# Side chains at the interface of a minibinder and a dioxygenase beta subunit

The starting design is a helical minibinder of 66 residues. It lays its second and third helices, and the loop between them, against the aromatic-ring-hydroxylating dioxygenase subunit beta from Variovorax.

Target sequence: MSVPECVELIYREALLLDEGRYEEWLKLFSPSGRYWVPLSKSQAEGDSQLSIADEDMNLLRLRIERLASGRAHSQQPPSSMQHVLQQPMLGEQITDVDTLVFRTAFNYSECRQDDVVVLHGHYVHRLVRLDGQWRIELKRVNLVNAASRLPMIQLFP

Starting binder: SEEELMKEELREVKAILEDLLKNKNLSPEVRALAEYKIRQVEELLEDFDDLPYVRAKAKRIIDQFR

The two are predicted to dock like this:
Amino acid sequence: MSVPECVELIYREALLLDEGRYEEWLKLFSPSGRYWVPLSKSQAEGDSQLSIADEDMNLLRLRIERLASGRAHSQQPPSSMQHVLQQPMLGEQITDVDTLVFRTAFNYSECRQDDVVVLHGHYVHRLVRLDGQWRIELKRVNLVNAASRLPMIQLFP
Amino acid sequence: SEEELMKEELREVKAILEDLLKNKNLSPEVRALAEYKIRQVEELLEDFDDLPYVRAKAKRIIDQFR
């Protein structure tokens, strides 16, 4: 059981994002990885649904390439972000030694010039073990204010 | 051009979302999402420089509303 290794992965994700190390961040995902910011904390994963963001690995890579290119004029000067995480907690059910689910409370800020966006919520990370390494199969971002008027999110809570 | 077709499709999505917002019986959650997606479409149209990303993102948004 590699719970400490998975906890370290979740903290490492936050560090990589805070430092803008996007290629290393993408490598934390499985090939079928998904980054999902649902409208509601109660949305089921399998339903056809409206989402604030719902990006597979192809879309996520394209988004990062656009950010790196400098062609997103609305992103100049570039935004910066910071994640503050409570310790990830293992979820209730372990039905497969190669699949673990974690919940993590977080605070997030994103800043461009004088504009600051602050978000709060919790993650659900479904991690899978592939070829001896843990990978993110799903990062679900449950925002406290998802049903409210959100500021525009430019980076990755 | 392909770029102009995608911009037109994005404008159509925006119009669909604006029509949706005319329904006074929308839940607060659906209203908030529609407003957020309108802003996303506006940003894509403003920064329409990276066609692969814009195409992929536009398709995902369009598929959510058909």

Helix 2 runs across the target's L39, the strand residue I52 and the loop carrying L150 and M152. The binder's acidic connecting loop sits by target R66 and R71 through S74. Helix 3 meets the target helix spanning L59 to R66, along with the strand residues D54 and E55.

All structures here are models, and the binding effects estimated from them have not been tested experimentally. Each step makes its replacements in the template, meaning the best design so far.

## Step 1: Y53I/Q64W

The predicted change in binding for Y53I/Q64W is a large decrease. On helix 3, Y53 lies against target L59, L62, R63 and R66, while Q64 only grazes target Q49 through S51. A short, branched isoleucine may not cover that helical surface, or the tryptophan may crowd the edge. The variant has no reliable placement, and the starting design remains the template.

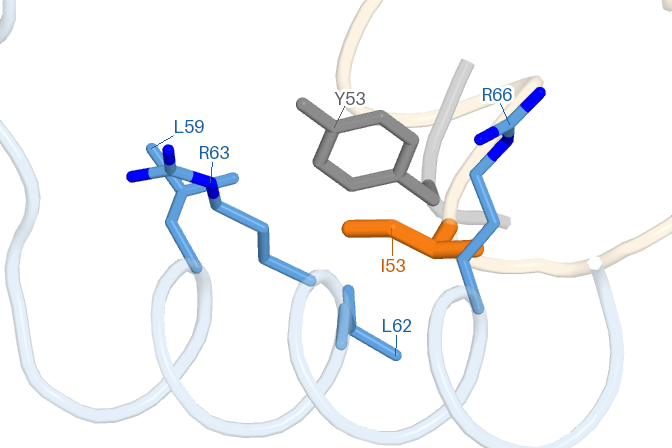
Y53I, with the old side chain gray, the new one orange, and target L59, L62, R63 and R66 blue. Throughout, dashed lines are the polar contacts of just the one model drawn; the description keeps to bonds found in a majority of the models.

## Step 2: Y36F/R60K/Q64N

Where Y36F/R60K/Q64N is made, the modelled affinity slips. Y36, on helix 2, rests among target I52, L150 and M152 and hydrogen-bonds to the backbone of I153. Phenylalanine lacks the hydroxyl for such a bond. On helix 3, lysine may imperfectly reproduce R60's hydrogen bond and salt bridge to target D54. The pose is uncertain, so neither possibility can be separated from the peripheral Q64N.

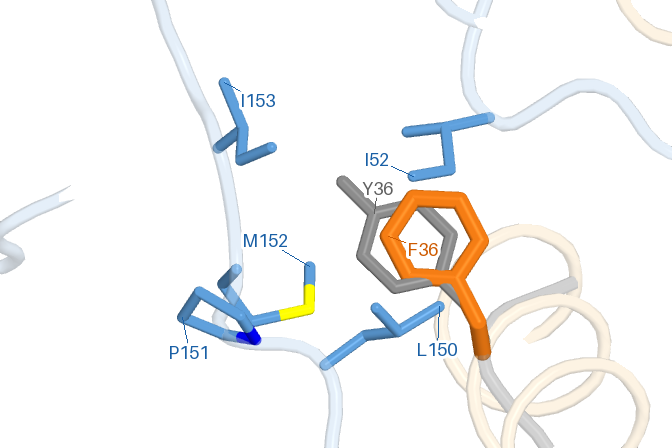
Y36F beside target I52, L150, M152 and I153.

## Step 3: E29F/R39H

If E29F/R39H is introduced, binding is expected to suffer. On helix 2, E29 touches target L39 and A147, while binder R39 leans on target M152 and hydrogen-bonds to the L150 backbone. Histidine should ease repulsion from target R149 but may not reach that backbone. No dependable complex shows how either new ring fits.

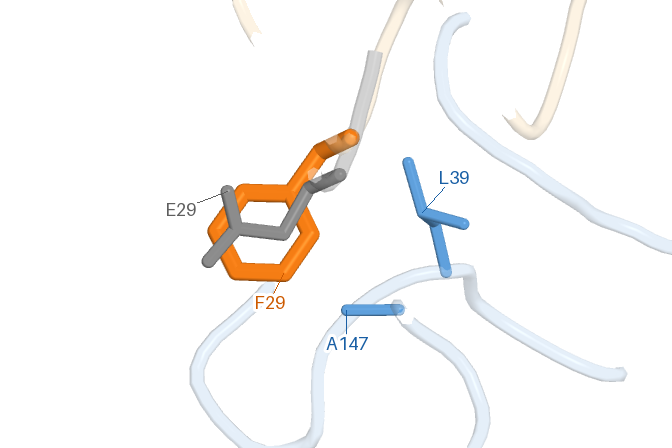
E29F with target L39 and A147.

## Step 4: E29Q/L33A

Computed binding after E29Q/L33A is much weaker. L33 projects from helix 2 into a hydrophobic patch of target L39, L50 and I52. Alanine would leave much of that patch uncovered, which seems a likelier cause than neutralizing E29, although the replacements come together and the binder finds no convincing seat.

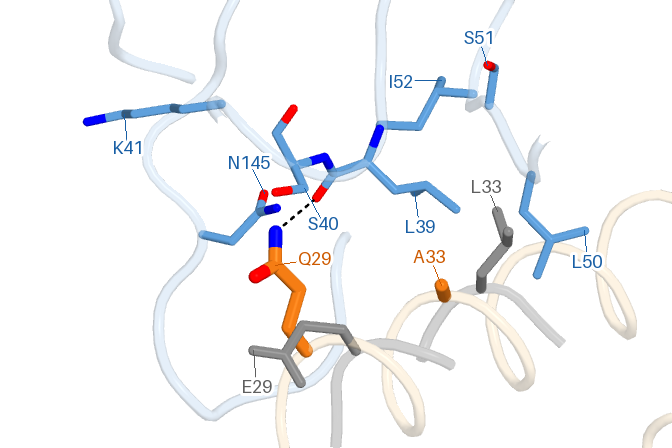
L33A and E29Q near target L39, L50, S51 and I52.

## Step 5: P28A/E43L/D47N

With P28A/E43L/D47N in place, the target is predicted to be engaged far less well than by the template. Loop residue D47 hydrogen-bonds with target R66, H73 and S74, and E43 with target Q154, while P28 just brushes target A147. Leucine cannot make the glutamate's bond, and the binder gives up negative charge near a basic surface. Both could matter, but the new contacts are unresolved.

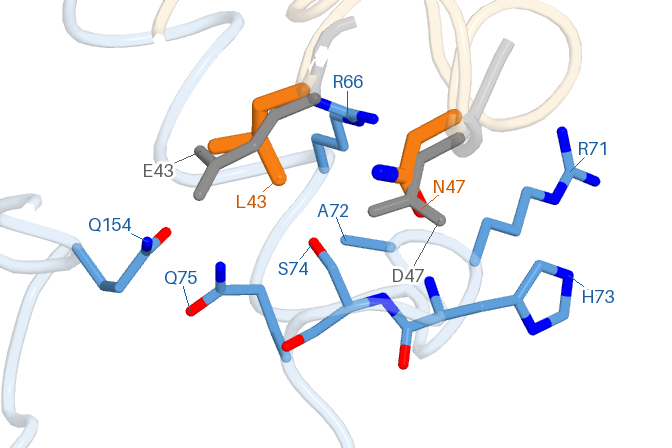
D47N and E43L overlaid on the earlier pose, with target R66, H73, S74 and Q154.

## Step 6: L33A/L44A/D49E

The expected effect of L33A/L44A/D49E is that binding gets much weaker. L33 is again cut back from its hydrophobic patch, and again no clear pose emerges. L44 hardly reaches target R66, though it might support the binder's own fold, and D49E lengthens a loop side chain resting on target R71. Suspicion of L33A grows, without its being isolated.

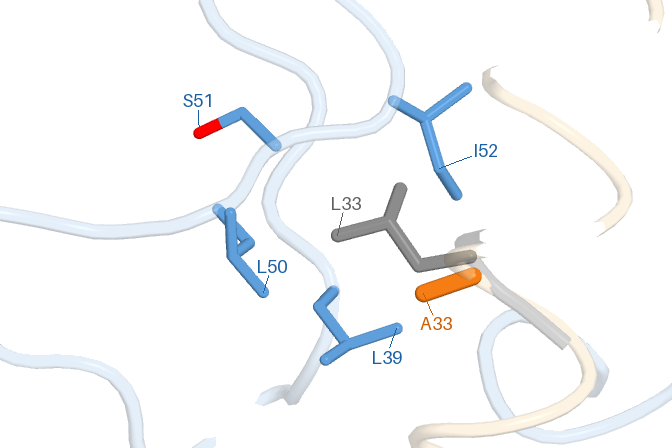
L33A superposed on the earlier pose, facing target L39, L50, S51 and I52.

## Step 7: E29W/Y36I

For E29W/Y36I, the computed change in binding is a steep drop. Isoleucine can neither make Y36's hydrogen bond to target I153 nor, presumably, span target I52, L150 and M152 as the ring does. Tryptophan also adds considerable bulk beside target L39. The variant's position on the target is poorly defined.

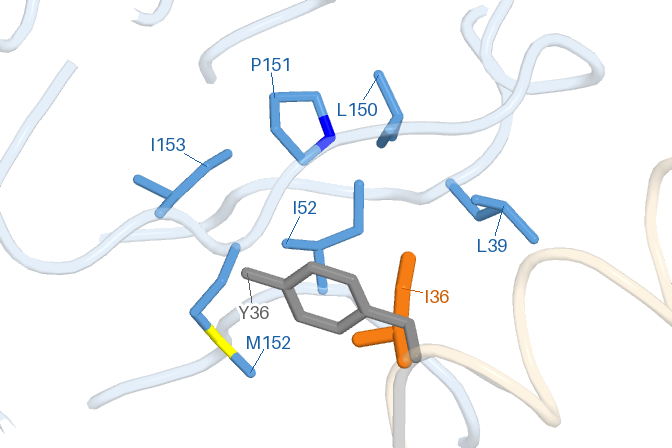
Y36I among target L39, I52, L150, M152 and I153.

## Step 8: Y36E/K37F/D50N

Once Y36E/K37F/D50N is made, predicted affinity falls. In the template's arrangement, glutamate would put a charge among hydrophobic side chains, and phenylalanine would forfeit K37's hydrogen bonds to the backbone of target S51 and I52. D50N removes an acid beside target R66. Any of these could contribute, and there is no trustworthy pose to decide among them.

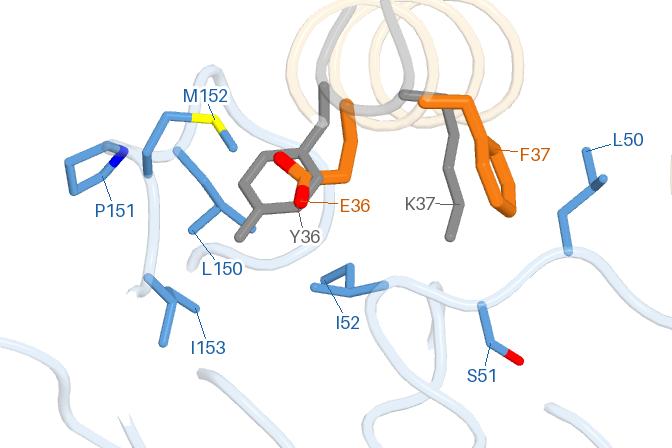
Y36E and K37F laid onto the earlier pose, with target S51, I52, L150 and M152.

## Step 9: E29D/A32M

If E29D/A32M is introduced, the modelled verdict is essentially no change. D29 keeps contact with target L39 but lets go of A147. Farther along helix 2, A32 only skims target A147 and S148, whereas methionine reaches L150. Binder L33 meanwhile loses touch with target I52. The gain and losses may cancel, and the starting design stays as the template.

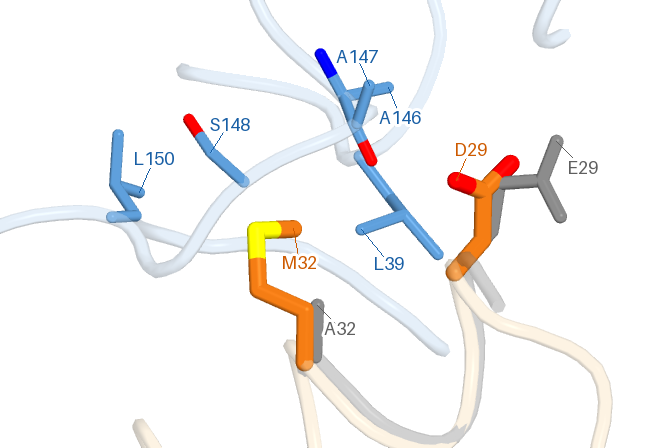
A32M and E29D with target L39, A147, S148 and L150.

## Step 10: E43D/D47E/Y53Q

Binding after E43D/D47E/Y53Q is predicted to be far weaker. The acid swaps preserve charge but alter reach, which could misalign the hydrogen bonds to target Q154, H73 and S74. Glutamine also takes the broad ring of Y53 off the target helix. These remain inferences from the template, since the variant cannot be placed securely.

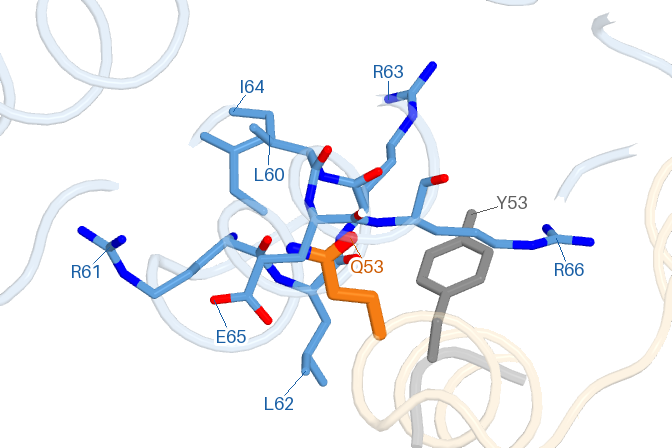
Y53Q overlaid on the earlier pose, beside target L62, R63 and R66.

## Step 11: L33I/Y53V/F65I

With L33I/Y53V/F65I in place, the computed hold on the target is much poorer than the template's. All the new side chains are hydrophobic, so shape is the likelier issue. Isoleucine shifts the branch point at position 33, valine shortens the reach toward target L59 through R66, and F65I removes a ring from target L50. Beta-branched residues also suit helices less well. No settled pose results.

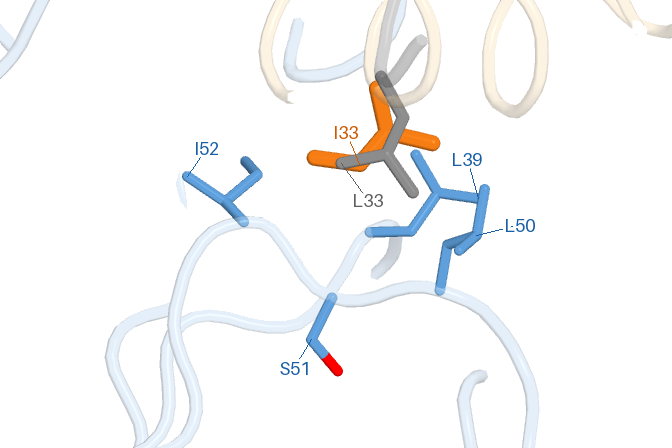
L33I against target L39, L50, S51 and I52.

## Step 12: Y36H/E43S

Y36H/E43S is expected to weaken binding. Histidine is aromatic but smaller and more polar than tyrosine, perhaps a poor match for target I52, L150 and M152. Serine is probably too short to reach target Q154 as E43 does. The modelled complex is too uncertain to confirm either idea.

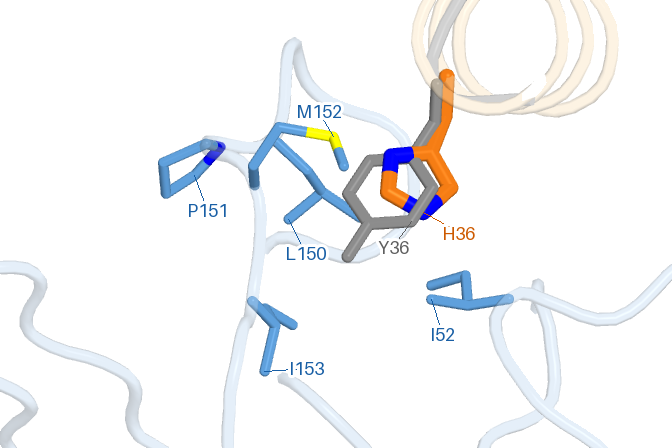
Y36H near target I52, L150, M152 and I153.

## Step 13: L33I/K57R/R60Y

The predicted change for L33I/K57R/R60Y is a decrease in binding. On helix 3, K57 pairs with target E55 and R60 with target D54. Arginine could keep the former salt bridge, but tyrosine cannot keep the latter, and L33I again reshapes the hydrophobic contact on helix 2. Without a firm placement, the cause stays open.

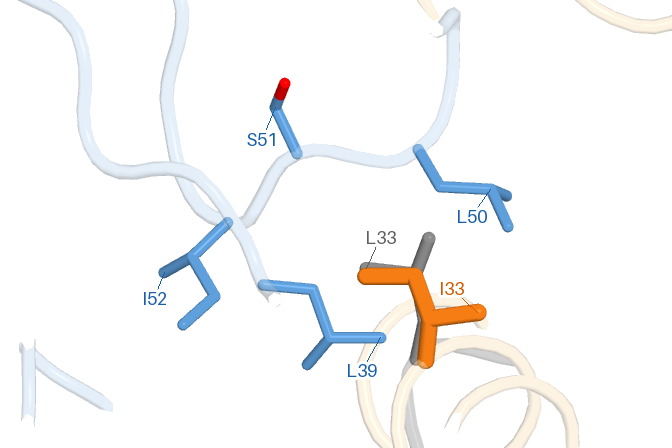
L33I with target L39, L50, S51 and I52 alongside.

## Step 14: Y53F/Q64R

Where Y53F/Q64R is made, computed affinity declines. Phenylalanine still lies against target L59, L62, R63 and R66. R64 adds hydrogen bonds to the backbone of target S48 and Q49, and R60 picks up target D56 and L59. In exchange, E29 leaves target A147, L33 leaves target I52, and D47 loses its backbone hydrogen bond to target R66. A small shift of the binder may cost more than it gains, but the contacts alone do not explain the decline.

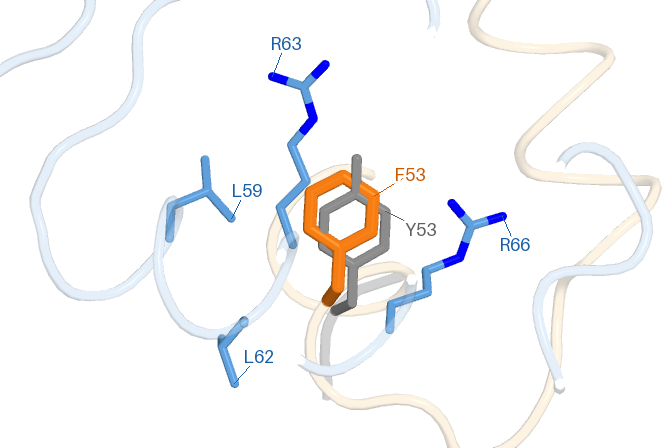
Y53F against target L59, L62, R63 and R66.

## Step 15: R39Y/Y53E

If R39Y/Y53E is introduced, the prediction is severe impairment. Glutamate might seem a good partner for target R63 and R66, but Y53 lies against those arginines and the neighbouring leucines as a broad ring, which a carboxylate would imitate poorly. R39Y also removes the arginine that bonds to the target L150 backbone. The pose is unreliable, and nothing has yet been carried forward.

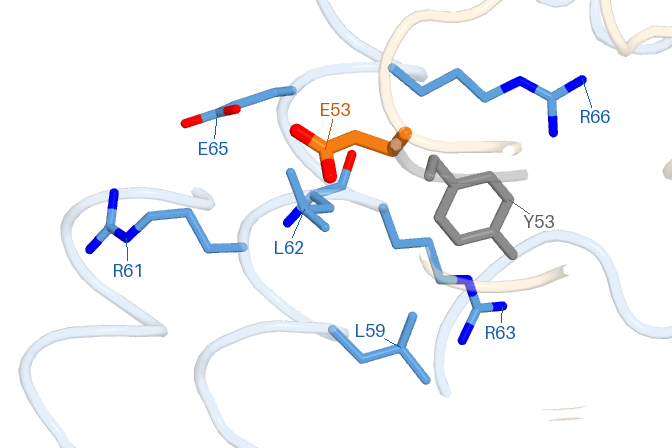
Y53E superposed on the earlier pose, with target L59, L62, R63 and R66.

## Step 16: A32I/R39M/R60F

Modelled binding after A32I/R39M/R60F is much stronger, and this variant becomes the template. Isoleucine settles against target A147, S148 and L150, a loop that alanine scarcely reaches. Methionine gives up the hydrogen bond to target L150 but keeps contact with M152 and removes a positive charge near target R149. F60 only grazes target D54, so the gain comes despite losing that salt bridge.

Elsewhere, E43 gains a hydrogen bond to target S74 and D49 meets target R66, while E29 and L33 lose target A147 and I52, respectively. Fuller packing and less repulsion along helix 2 are plausible reasons, though no single replacement can be credited.

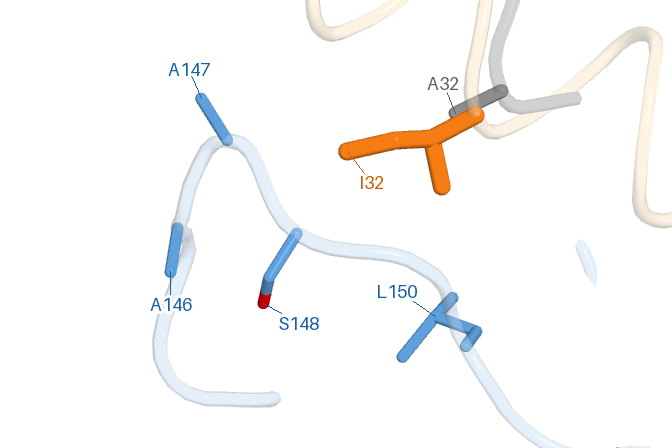
A32I beside target A146, A147, S148 and L150.

## Step 17: Q40D/E43D/D49E

With Q40D/E43D/D49E in place, predicted engagement falls far below the new template's. On helix 2, Q40 hydrogen-bonds to the target I52 backbone and rests on M152, whereas aspartate loses the bond and most of the contact. D43 keeps target S74 and touches M152 but misses Q154. E49 holds no steady contact where D49 has a salt bridge to target R66, and binder D50 loses its bridge to target R71. Side-chain length appears to matter here, and the replacements are dropped.

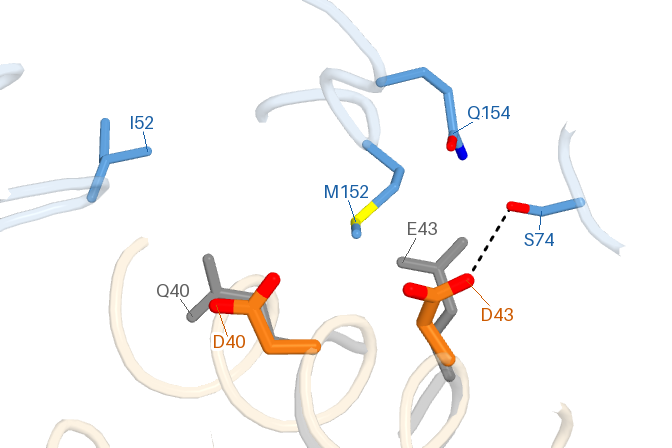
E43D and Q40D with target I52, S74, M152 and Q154.

## Step 18: E29D/Q40E

The expected effect of E29D/Q40E is that binding gets stronger, and both replacements are kept. D29 still touches target L39. E40 loses glutamine's hydrogen bond to target I52 but, unlike the shorter aspartate, stays against M152. Binder L33, K57 and F65 gain contacts with target S51, L59 and L50, respectively. The contacts at the replaced positions do not explain the gain, which may reflect a slightly better seating overall.

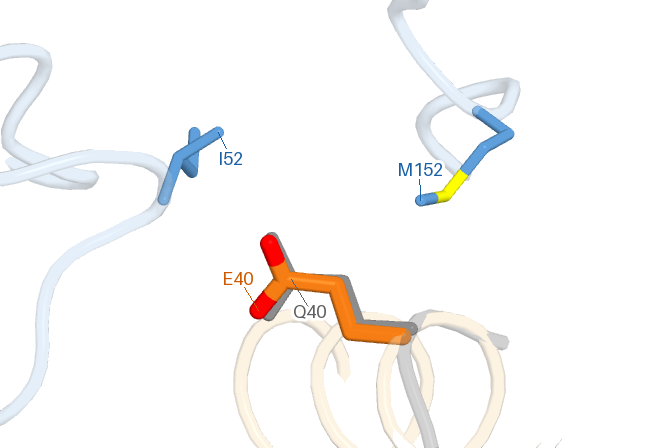
Q40E next to target I52 and M152.

## The final design: E29D/A32I/R39M/Q40E/R60F

The best design combines the replacements of steps 16 and 18. Its interface is modelled with confidence, and it is predicted to bind far better than the start.

Final binder: SEEELMKEELREVKAILEDLLKNKNLSPDVRILAEYKIMEVEELLEDFDDLPYVRAKAKFIIDQFR

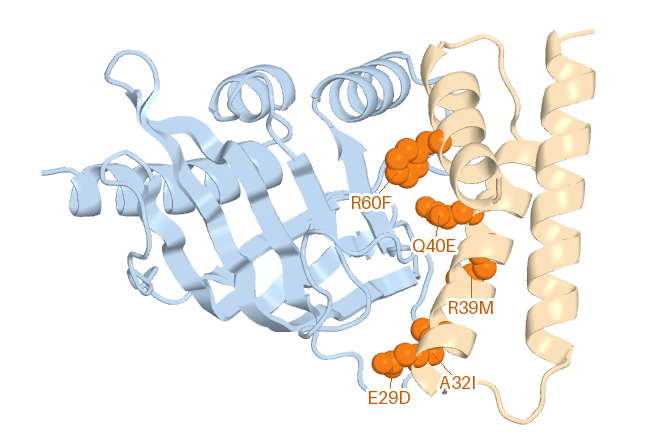
The whole final complex, with the target pale blue, the binder pale orange and the side chains that differ from the start as orange spheres.

## What this target wants from a binder

The predictions favor a well-filled hydrophobic face on helix 2: I32 against target L39 and L150, L33 against target L39, L50 and I52, and M39 and E40 against target M152. Y36 sits in the middle, supplying both a ring and a hydrogen bond to the target backbone, with K37 also bonding to the backbone beside it. On helix 3, they favor tyrosine at 53 across the target helix, with K57 paired to target E55. The salt bridge from position 60 appears dispensable, at least alongside A32I and R39M.

Between these patches, the favored design presents acids of particular lengths: E43 toward target Q154, and D47, D49 and D50 toward the surface formed by target R66, R71 and H73.

Because replacements always come in groups, the warnings are inferences. Every variant altering L33, Y36, E43, D47 or Y53 is predicted to bind worse, even when the swap looks conservative. The predictions argue against shrinking or beta-branching the leucine and tyrosines, putting charge in place of either ring, and neutralizing or resizing the acids in and beside the connecting loop.